The target is a lipid-binding hydrolase from Bacteroidota, and the sequence used here may cover only one of its domains.

Target sequence: MIGLALLGFSCQKEYEKEYNWAYPVSGDWTVTVAVGENVLGSIFMKTYNTSFGQDSIWVDDNHNFWPFQVKAKVDVNARTFETTEFVSYEGTNNEDIVTITNAKVVNNDSIYFEIKFDSDPDTYIISGHRRVSYDEYNGIIH

The starting binder was a helical minibinder of 65 residues: SYPVAIEIVLKIIARNAKYPKGRKYYEKHKDEFYRRLDKAKAAGDYERALEIAFSFMQEVAQQLQ

Predicted starting complex, target first:
């Protein structure tokens, strides 16, 4: 079954390319939320590639903050992203024009961005690092 | 400052309590929330008060799924 094995390798390569095309800026993150010098707290959030192109990522607080799930234009080489997007969350009355600016991933490990919601006067600073598994780190949580 | 951070978090809670699922959760739990928050503030433990408020904000936001 040499042909099936070759097709398997080819499909896996193409899948990895599409799946991983946003890898430098995608992942699970532990971040702090701040307004100016006032740190509000920490959340888990996610970034991940879109399935309909290779020029945007989802930036998603996983309902831990606002909540928000917004599409941002990405430059994978520069490891930057940005957006201004009207958002209406399905199953909520949450509607905003959401703006992300000055967004970057540094050293493949740290994330930073500024987010504004047109319904609110504050700019929220989101910054942090790739999430570390609590179970793996502590070895005792089960 | 902790007092400023707490007020910002309370604003976000109030925003999400305007939506039906957020309001239901807020109304069910607000008495316990304020009891804990006010006790921490009265003790001068503003870091703990912020933690209480931020945690409640996350709980309310989770209802909007």
């Amino acid at each position: 079954m040499i042909g099936l094995a070759l097709l398997g390798f080819s499909c896996q390569k193409e899948y990895e390319k599409e799946y991983n095309w946003a890898y430098p800026v995608s992942g699970d993150w532990t971040v702090t939320v701040a307004v100016g010098e006032n740190v509000l707290g920490s959340i888990f959030m996610k970034t991940y590639n879109t399935s309909f192109g290779q020029d945007s990522i989802w930036v998603d607080d996983n309902h831990n903050f606002w909540p928000f799930q917004v599409k941002a234009k990405v430059d994978v080489n520069a490891r930057t992203f940005e957006t201004t997007e009207f958002v209406s969350y399905e199953g909520t009355n949450n509607e905003d024009i959401v703006t992300i600016t000055n967004a970057k991933v540094v050293n493949n490990d740290s994330i930073y961005f500024e987010i504004k919601f047109d319904s609110d006067p504050d700019t929220y600073i989101i910054s942090g690092h790739r999430r570390v598994s609590y179970d793996e780190y502590n070895g005792i949580i089960h | 400052s902790y007092p400023v951070a707490i007020e910002i978090v309370l604003k976000i809670i109030a925003r999400n309590a305007k939506y039906p699922k957020g309001r239901k959760y807020y109304e069910k739990h607000k008495d316990e929330f304020y009891r804990r928050l006010d006790k921490a503030k009265a003790a001068g433990d503003y870091e703990r008060a912020l933690e209480i408020a931020f945690s409640f904000m996350q709980e309310v936001a989770q209802q909007l799924q």

The site combined target strand residues, including V35, L40, I43 and Y124, with loops bearing the aromatic F65, W66 and Y89, the polar H63 and N64, and the acidic D96, D120 and D122. The binder met this surface with helices 1 and 3. All structures and binding outcomes described here are computational estimates, and none was measured.

## Candidate 1: F54→I

The swap F54→I, in binder helix 3, was predicted to weaken binding greatly relative to the starting design. Phenylalanine had lain across target L40, G41, S42 and I43, whereas isoleucine reached only L40 and G41. A broad, flat ring probably covered this strand better than a shorter, branched side chain could.

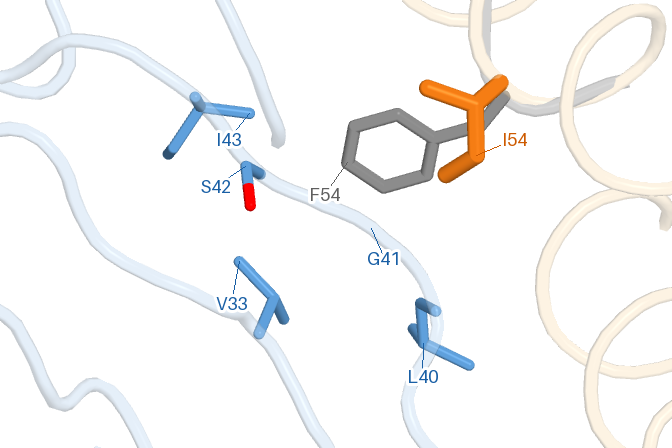
F54→I beside target V33 and L40 to I43, with the old side chain gray, the new one orange and target residues blue. These views use one predicted model apiece and draw its polar contacts as dashes; some don't hold up in repeat predictions, and the text doesn't count them.

## Candidate 2: Y19→R + Q62→H

The predicted effect of Y19→R + Q62→H was positive, and this became the best design so far. In a binder loop, position 19 exchanged tyrosine's contact with target N94 for arginine's with target Y89, an aromatic partner that often suits arginine. In helix 3, histidine still rested on target H63 and hydrogen-bonded to its backbone and to target N64, although some of glutamine's backbone bonds were lost. Both swaps were carried forward, and neither can be credited alone.

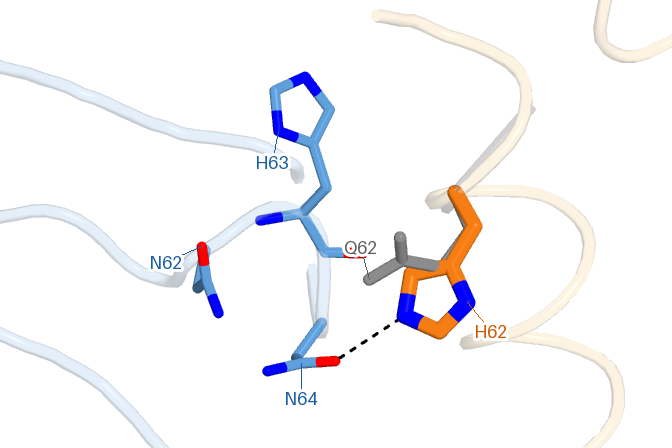
Q62→H with target N62, H63 and N64.

## Candidate 3: R19→K + L50→Y

R19→K + L50→Y had a strongly negative predicted effect. Lysine lay against target T92, N93 and N94 instead of Y89, and binder R15 lost its hydrogen bond to target Y89. In helix 3, tyrosine kept leucine's contact with target L40 and added hydrogen bonds to the target backbone at L40 and G41. New bonds did not ensure improvement, and either swap could have caused the decline.

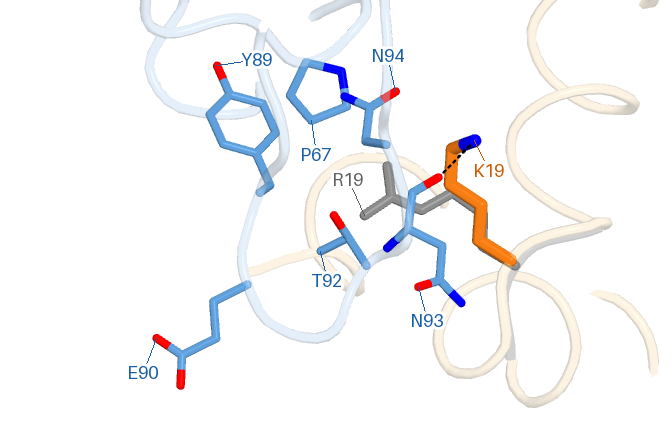
R19→K among target P67, Y89, E90 and T92 to N94.

## Candidate 4: A5→I + P20→I

Predicted binding fell sharply with A5→I + P20→I. The alanine in binder helix 1 had only grazed target N38, V39 and L40, as had the helix 2 proline at target T92. The new binder could not be placed reliably, so its contacts offered no explanation.

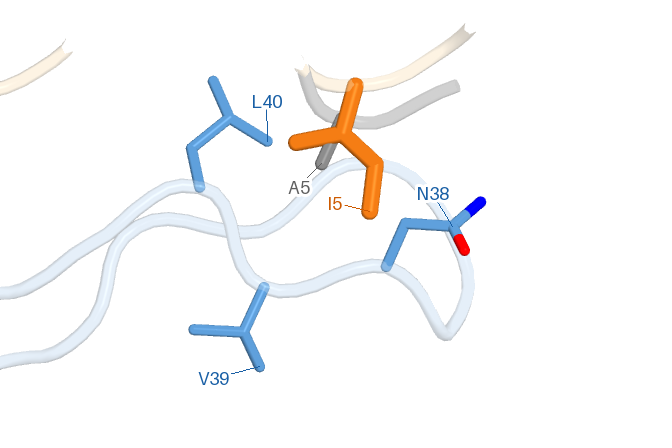
A5→I near target N38, V39 and L40.

## Candidate 5: N16→L

N16→L, in helix 1, was predicted to weaken binding. Asparagine had hydrogen-bonded to the backbone of target W66, while leucine merely brushed target F65, W66 and P67. Binder Q58 also lost its bond to the backbone of target N64. Despite the aromatic surroundings, position 16 seemed to need a polar group.

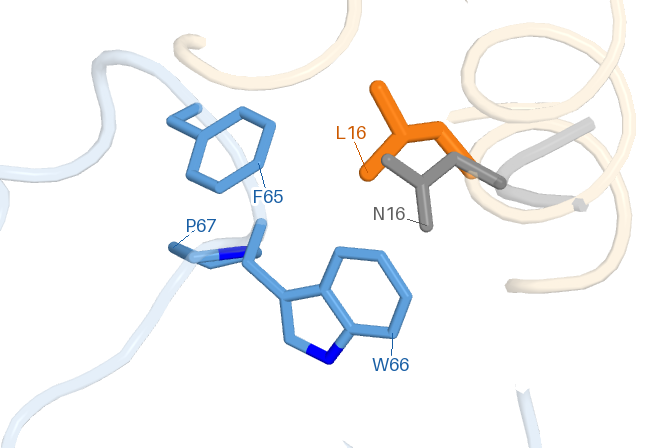
N16→L beside target F65, W66 and P67.

## Candidate 6: F54→T

For F54→T, the predicted effect was negative. Threonine replaced the ring's packing along target L40 to I43 with a hydrogen bond to the L40 backbone. Binder Q58 now leaned on target N64 without bonding to its backbone, and binder H62 gained a main-chain bond with target H63. As with isoleucine, reduced coverage of the strand was the likely cost.

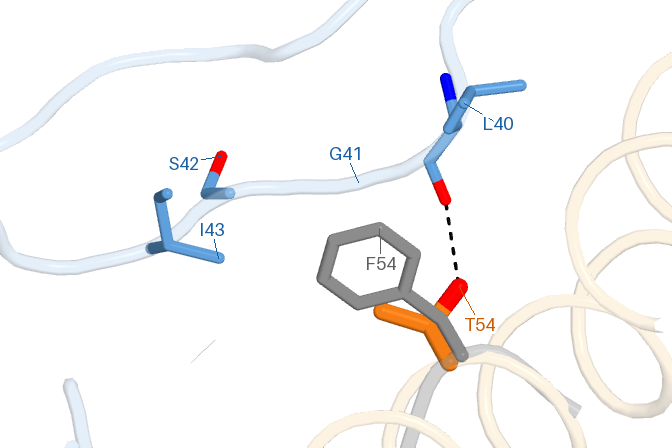
F54→T against target L40, G41, S42 and I43.

## Candidate 7: K11→M + M57→F

Together, K11→M + M57→F were predicted to weaken binding severely. In helix 1, lysine had formed salt bridges with target D120 and D122 and a hydrogen bond with target Y124. In helix 3, methionine had rested on target F65. Neither replacement held a steady contact, and the binder adopted another pose, perhaps through lost charge pairing, added bulk or both.

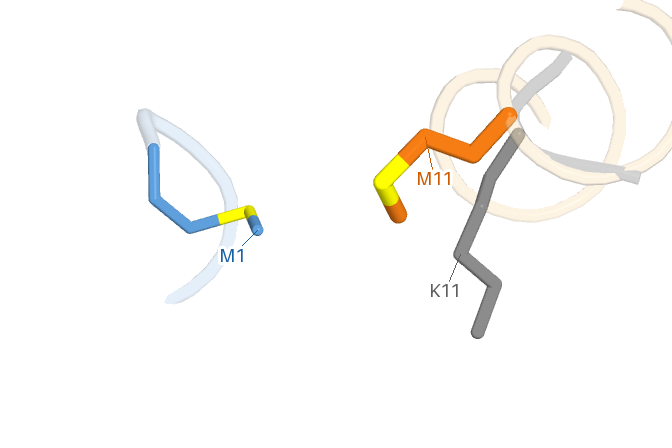
K11→M with target M1, the old binder superimposed on the new pose.

## Candidate 8: R15→V

R15→V, in helix 1, had a large negative predicted effect. Arginine had lain against target W66, hydrogen-bonded to its backbone and to target Y89, and formed a salt bridge with target D96. Valine, apparently too short and unable to offer polar bonds, made no lasting contact. Binder R19 also came away from target Y89.

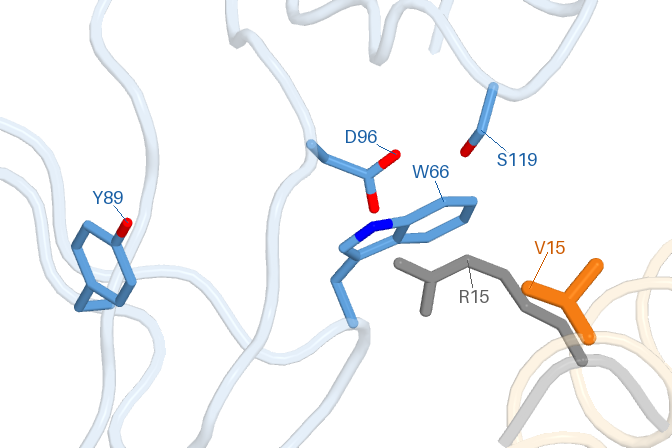
R15→V with target W66, Y89, D96 and S119.

## Candidate 9: A5→L + Q58→R

With A5→L + Q58→R, binding was expected to be much weaker. Leucine pressed against target N38 and L40. In helix 3, arginine lay on target N64 and bonded to the target backbone at S42 rather than N64. Binder F54 and H62 gained contacts, but binder S1 and V4 left target N38, and binder K11 lost its bond to target Y124. The larger side chains may have unseated the start of helix 1.

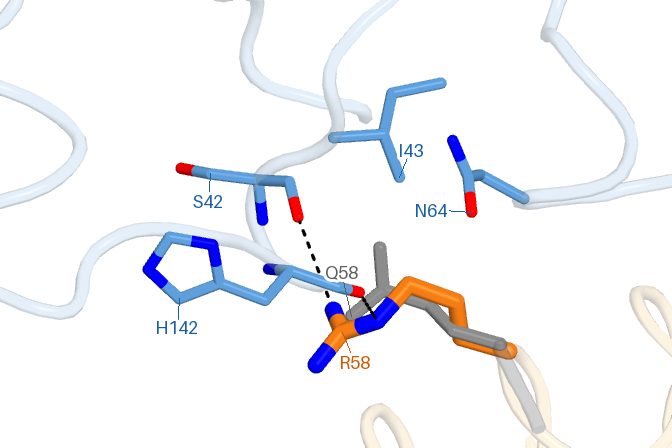
Q58→R with target S42, I43, N64 and H142.

## Candidate 10: M57→K

M57→K was predicted to weaken binding greatly. Lysine preserved the contact with target F65 and added hydrogen bonds to the target backbone at N64 and F65, while binder Q58 shifted from the backbone of target N64 to its side chain. Those bonds may not have repaid the cost of drawing a charged group out of water.

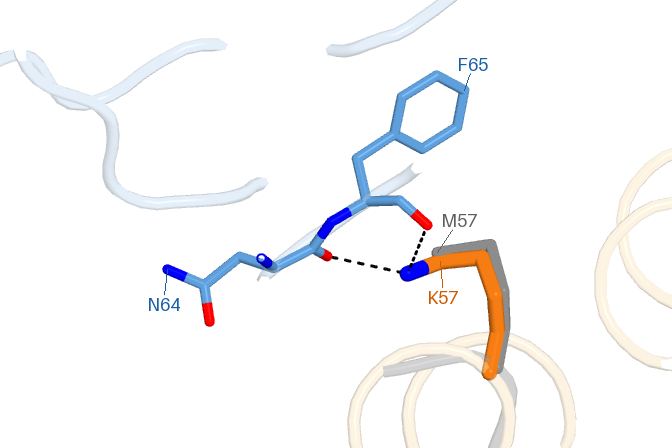
M57→K beside target N64 and F65.

## Candidate 11: R19→Y + A61→L

The predicted effect of R19→Y + A61→L was strongly negative. Arginine had contacted target Y89, and the helix 3 alanine had lightly touched target H63, F65 and P67. No dependable pose emerged after the swaps. Because the starting design had accommodated tyrosine at 19, crowding by leucine was plausible but unproven.

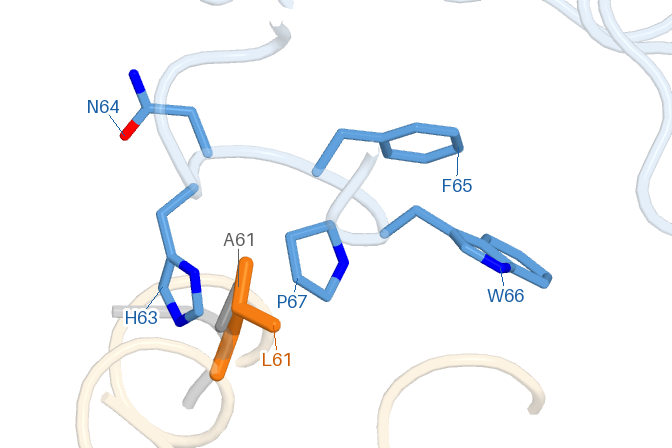
A61→L by target residues H63 to P67.

## Candidate 12: A61→N + H62→K

A61→N + H62→K brought a steep drop in predicted binding. Asparagine gained a hydrogen bond to the backbone of target F65, but lysine only skimmed target H63 and N64, where histidine had packed and bonded. Binder F54 also lost touch with target S42. These losses may have outweighed the gain, though each swap's share was unresolved.

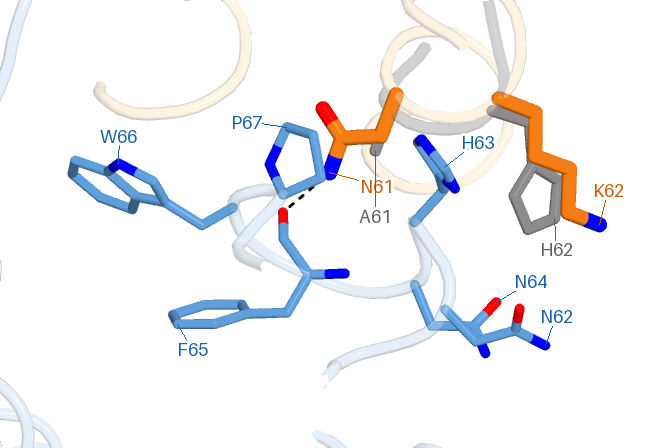
A61→N + H62→K along target residues N62 to P67.

## Candidate 13: R15→K

The predicted effect of R15→K was about neutral, and the best design so far kept its arginine. Lysine retained the packing on target W66 and the bond to its backbone, but not the links to target Y89 and D96. Set beside the valine result, this suggested that a long, positive side chain reaching target W66 mattered more than those extra links.

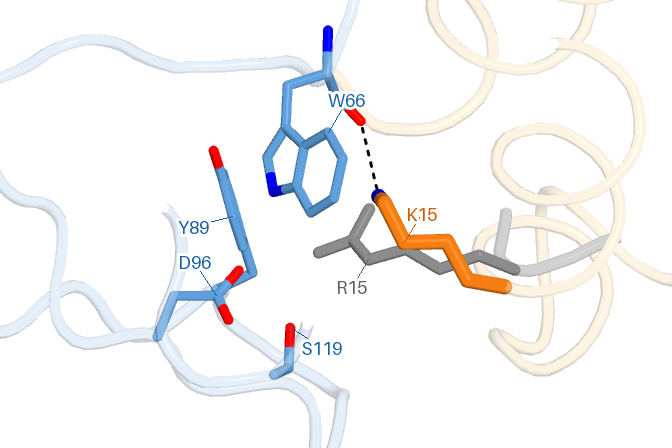
R15→K with target W66, Y89, D96 and S119.

## Candidate 14: I8→Y

I8→Y, in helix 1, was predicted to weaken binding substantially. Tyrosine kept isoleucine's contacts with target V35 and L40 and extended to target N38 and D122. Binder R15 lost its bond to target Y89, but R15→K had shown little cost from that. The contacts did not explain so large a decline, though the bulky, polar ring may have fitted poorly.

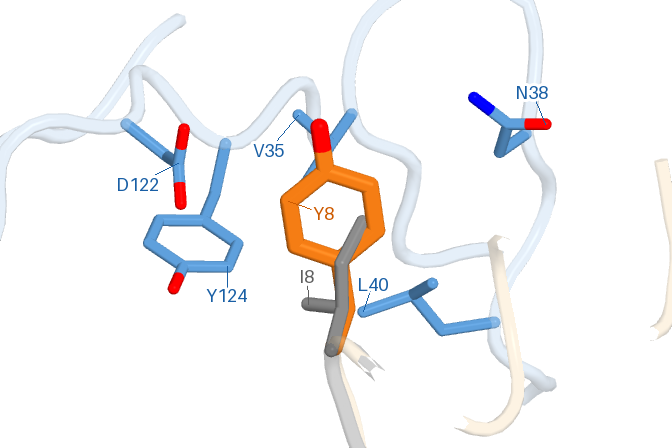
I8→Y among target V35, N38, L40, D122 and Y124.

## Candidate 15: N16→L + H62→N

N16→L + H62→N had a negative predicted effect. Leucine again gave up the bond to the target W66 backbone, and the new asparagine held target H63 only through a main-chain bond. Binder R15 traded its polar links to target W66, Y89 and D96 for bonds to target S119, and binder A61 settled onto target F65. Since N16→L alone had fared similarly, it may have accounted for the decline.

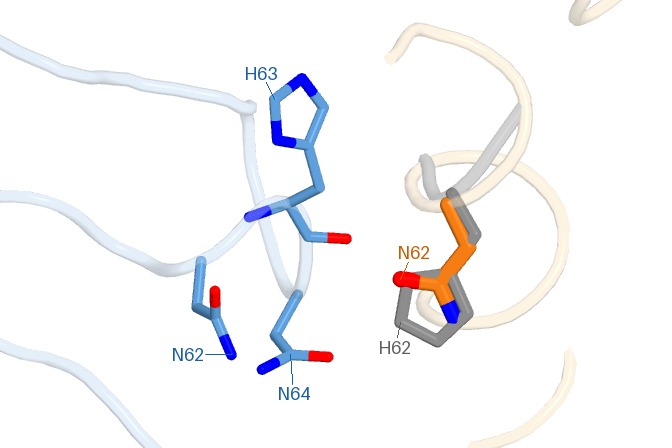
The binder's H62→N with target N62, H63 and N64.

## Candidate 16: K11→I + Q58→Y

Modelled binding was far weaker with K11→I + Q58→Y. Lysine's links to target D120, D122 and Y124 vanished, as did glutamine's bond to the target N64 backbone. Neither new residue engaged steadily, and the pose changed. Both candidates lacking binder K11 had moved, suggesting an anchoring role, although each carried another swap.

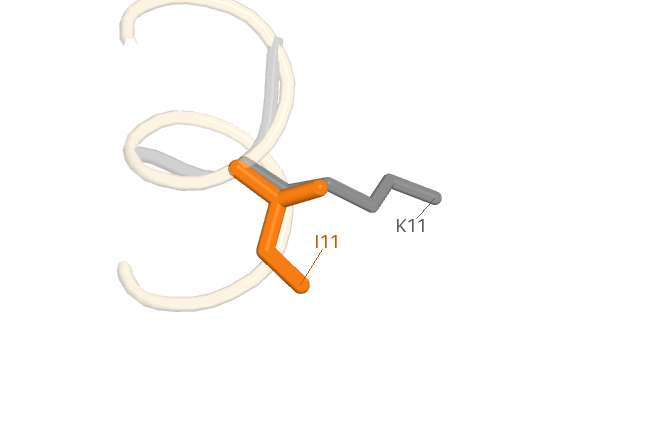
K11→I with the old binder superimposed on the new pose and no target residue near enough to draw.

## Candidate 17: L50→I

L50→I was predicted to weaken binding. Leucine had sat against target L40, whereas isoleucine made only glancing contact with target V39 and L40. The two side chains are isomers, so shape was the likely issue, with isoleucine branching nearer the backbone.

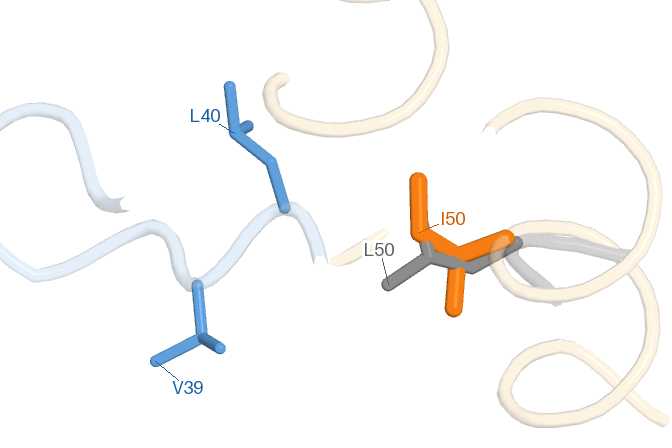
L50→I beside target V39 and L40.

## Candidate 18: R36→E

R36→E, in binder helix 2, was predicted to strengthen binding and was kept. Neither arginine nor glutamate touched the target steadily, so direct contacts did not explain the gain. Reversing the charge might have altered longer-range electrostatics or the binder's own fold.

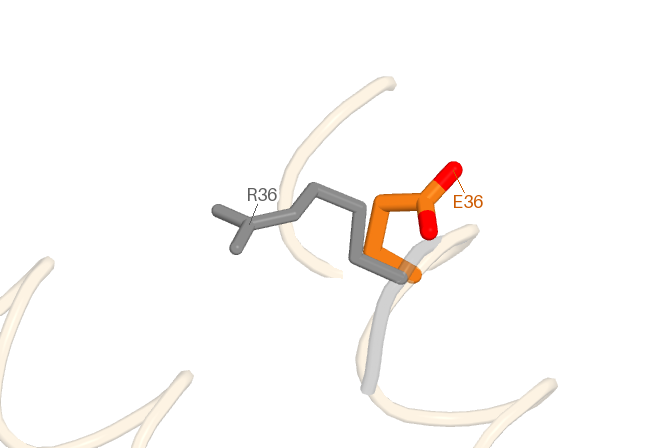
R36→E, with no target residue near enough to draw.

## The resulting design

The best design overall carried Y19→R + R36→E + Q62→H. Its interface was modelled with confidence, and it was predicted to bind far better than the start.

Final sequence: SYPVAIEIVLKIIARNAKRPKGRKYYEKHKDEFYRELDKAKAAGDYERALEIAFSFMQEVAHQLQ

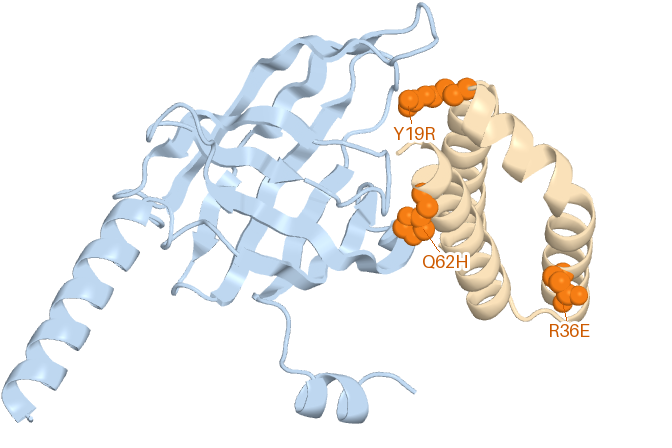
The final complex, with the target pale blue, the binder pale orange and side chains differing from the start as orange spheres.

## What this target wants

Along the target strands around L40, the predictions favored hydrophobic binder residues of particular shapes: isoleucine at 8, leucine at 50 and phenylalanine at 54. Target F65 was best served by flexible, uncharged M57. Binder V9 and I12 also contributed packing but were never varied.

Among the binder's polar residues, the predictions favored K11 facing target D120 and D122, arginine or lysine at 15 against target W66, and N16 bonding to the W66 backbone. Binder Q58 and H62 suited the target loop at H63 and N64, and binder R19 suited target Y89, although the evidence for these and for K11 came from paired swaps. Glutamate was preferred at binder position 36, away from direct contact.

The predictions argued against smaller side chains at binder position 54, valine at 15, leucine at 16, lysine at 57, tyrosine at 8 and isoleucine at 50. More tentatively, they favored leaving binder A5 and A61 small. Extra contacts alone were a poor guide, since several candidates gained them and still lost predicted binding strength.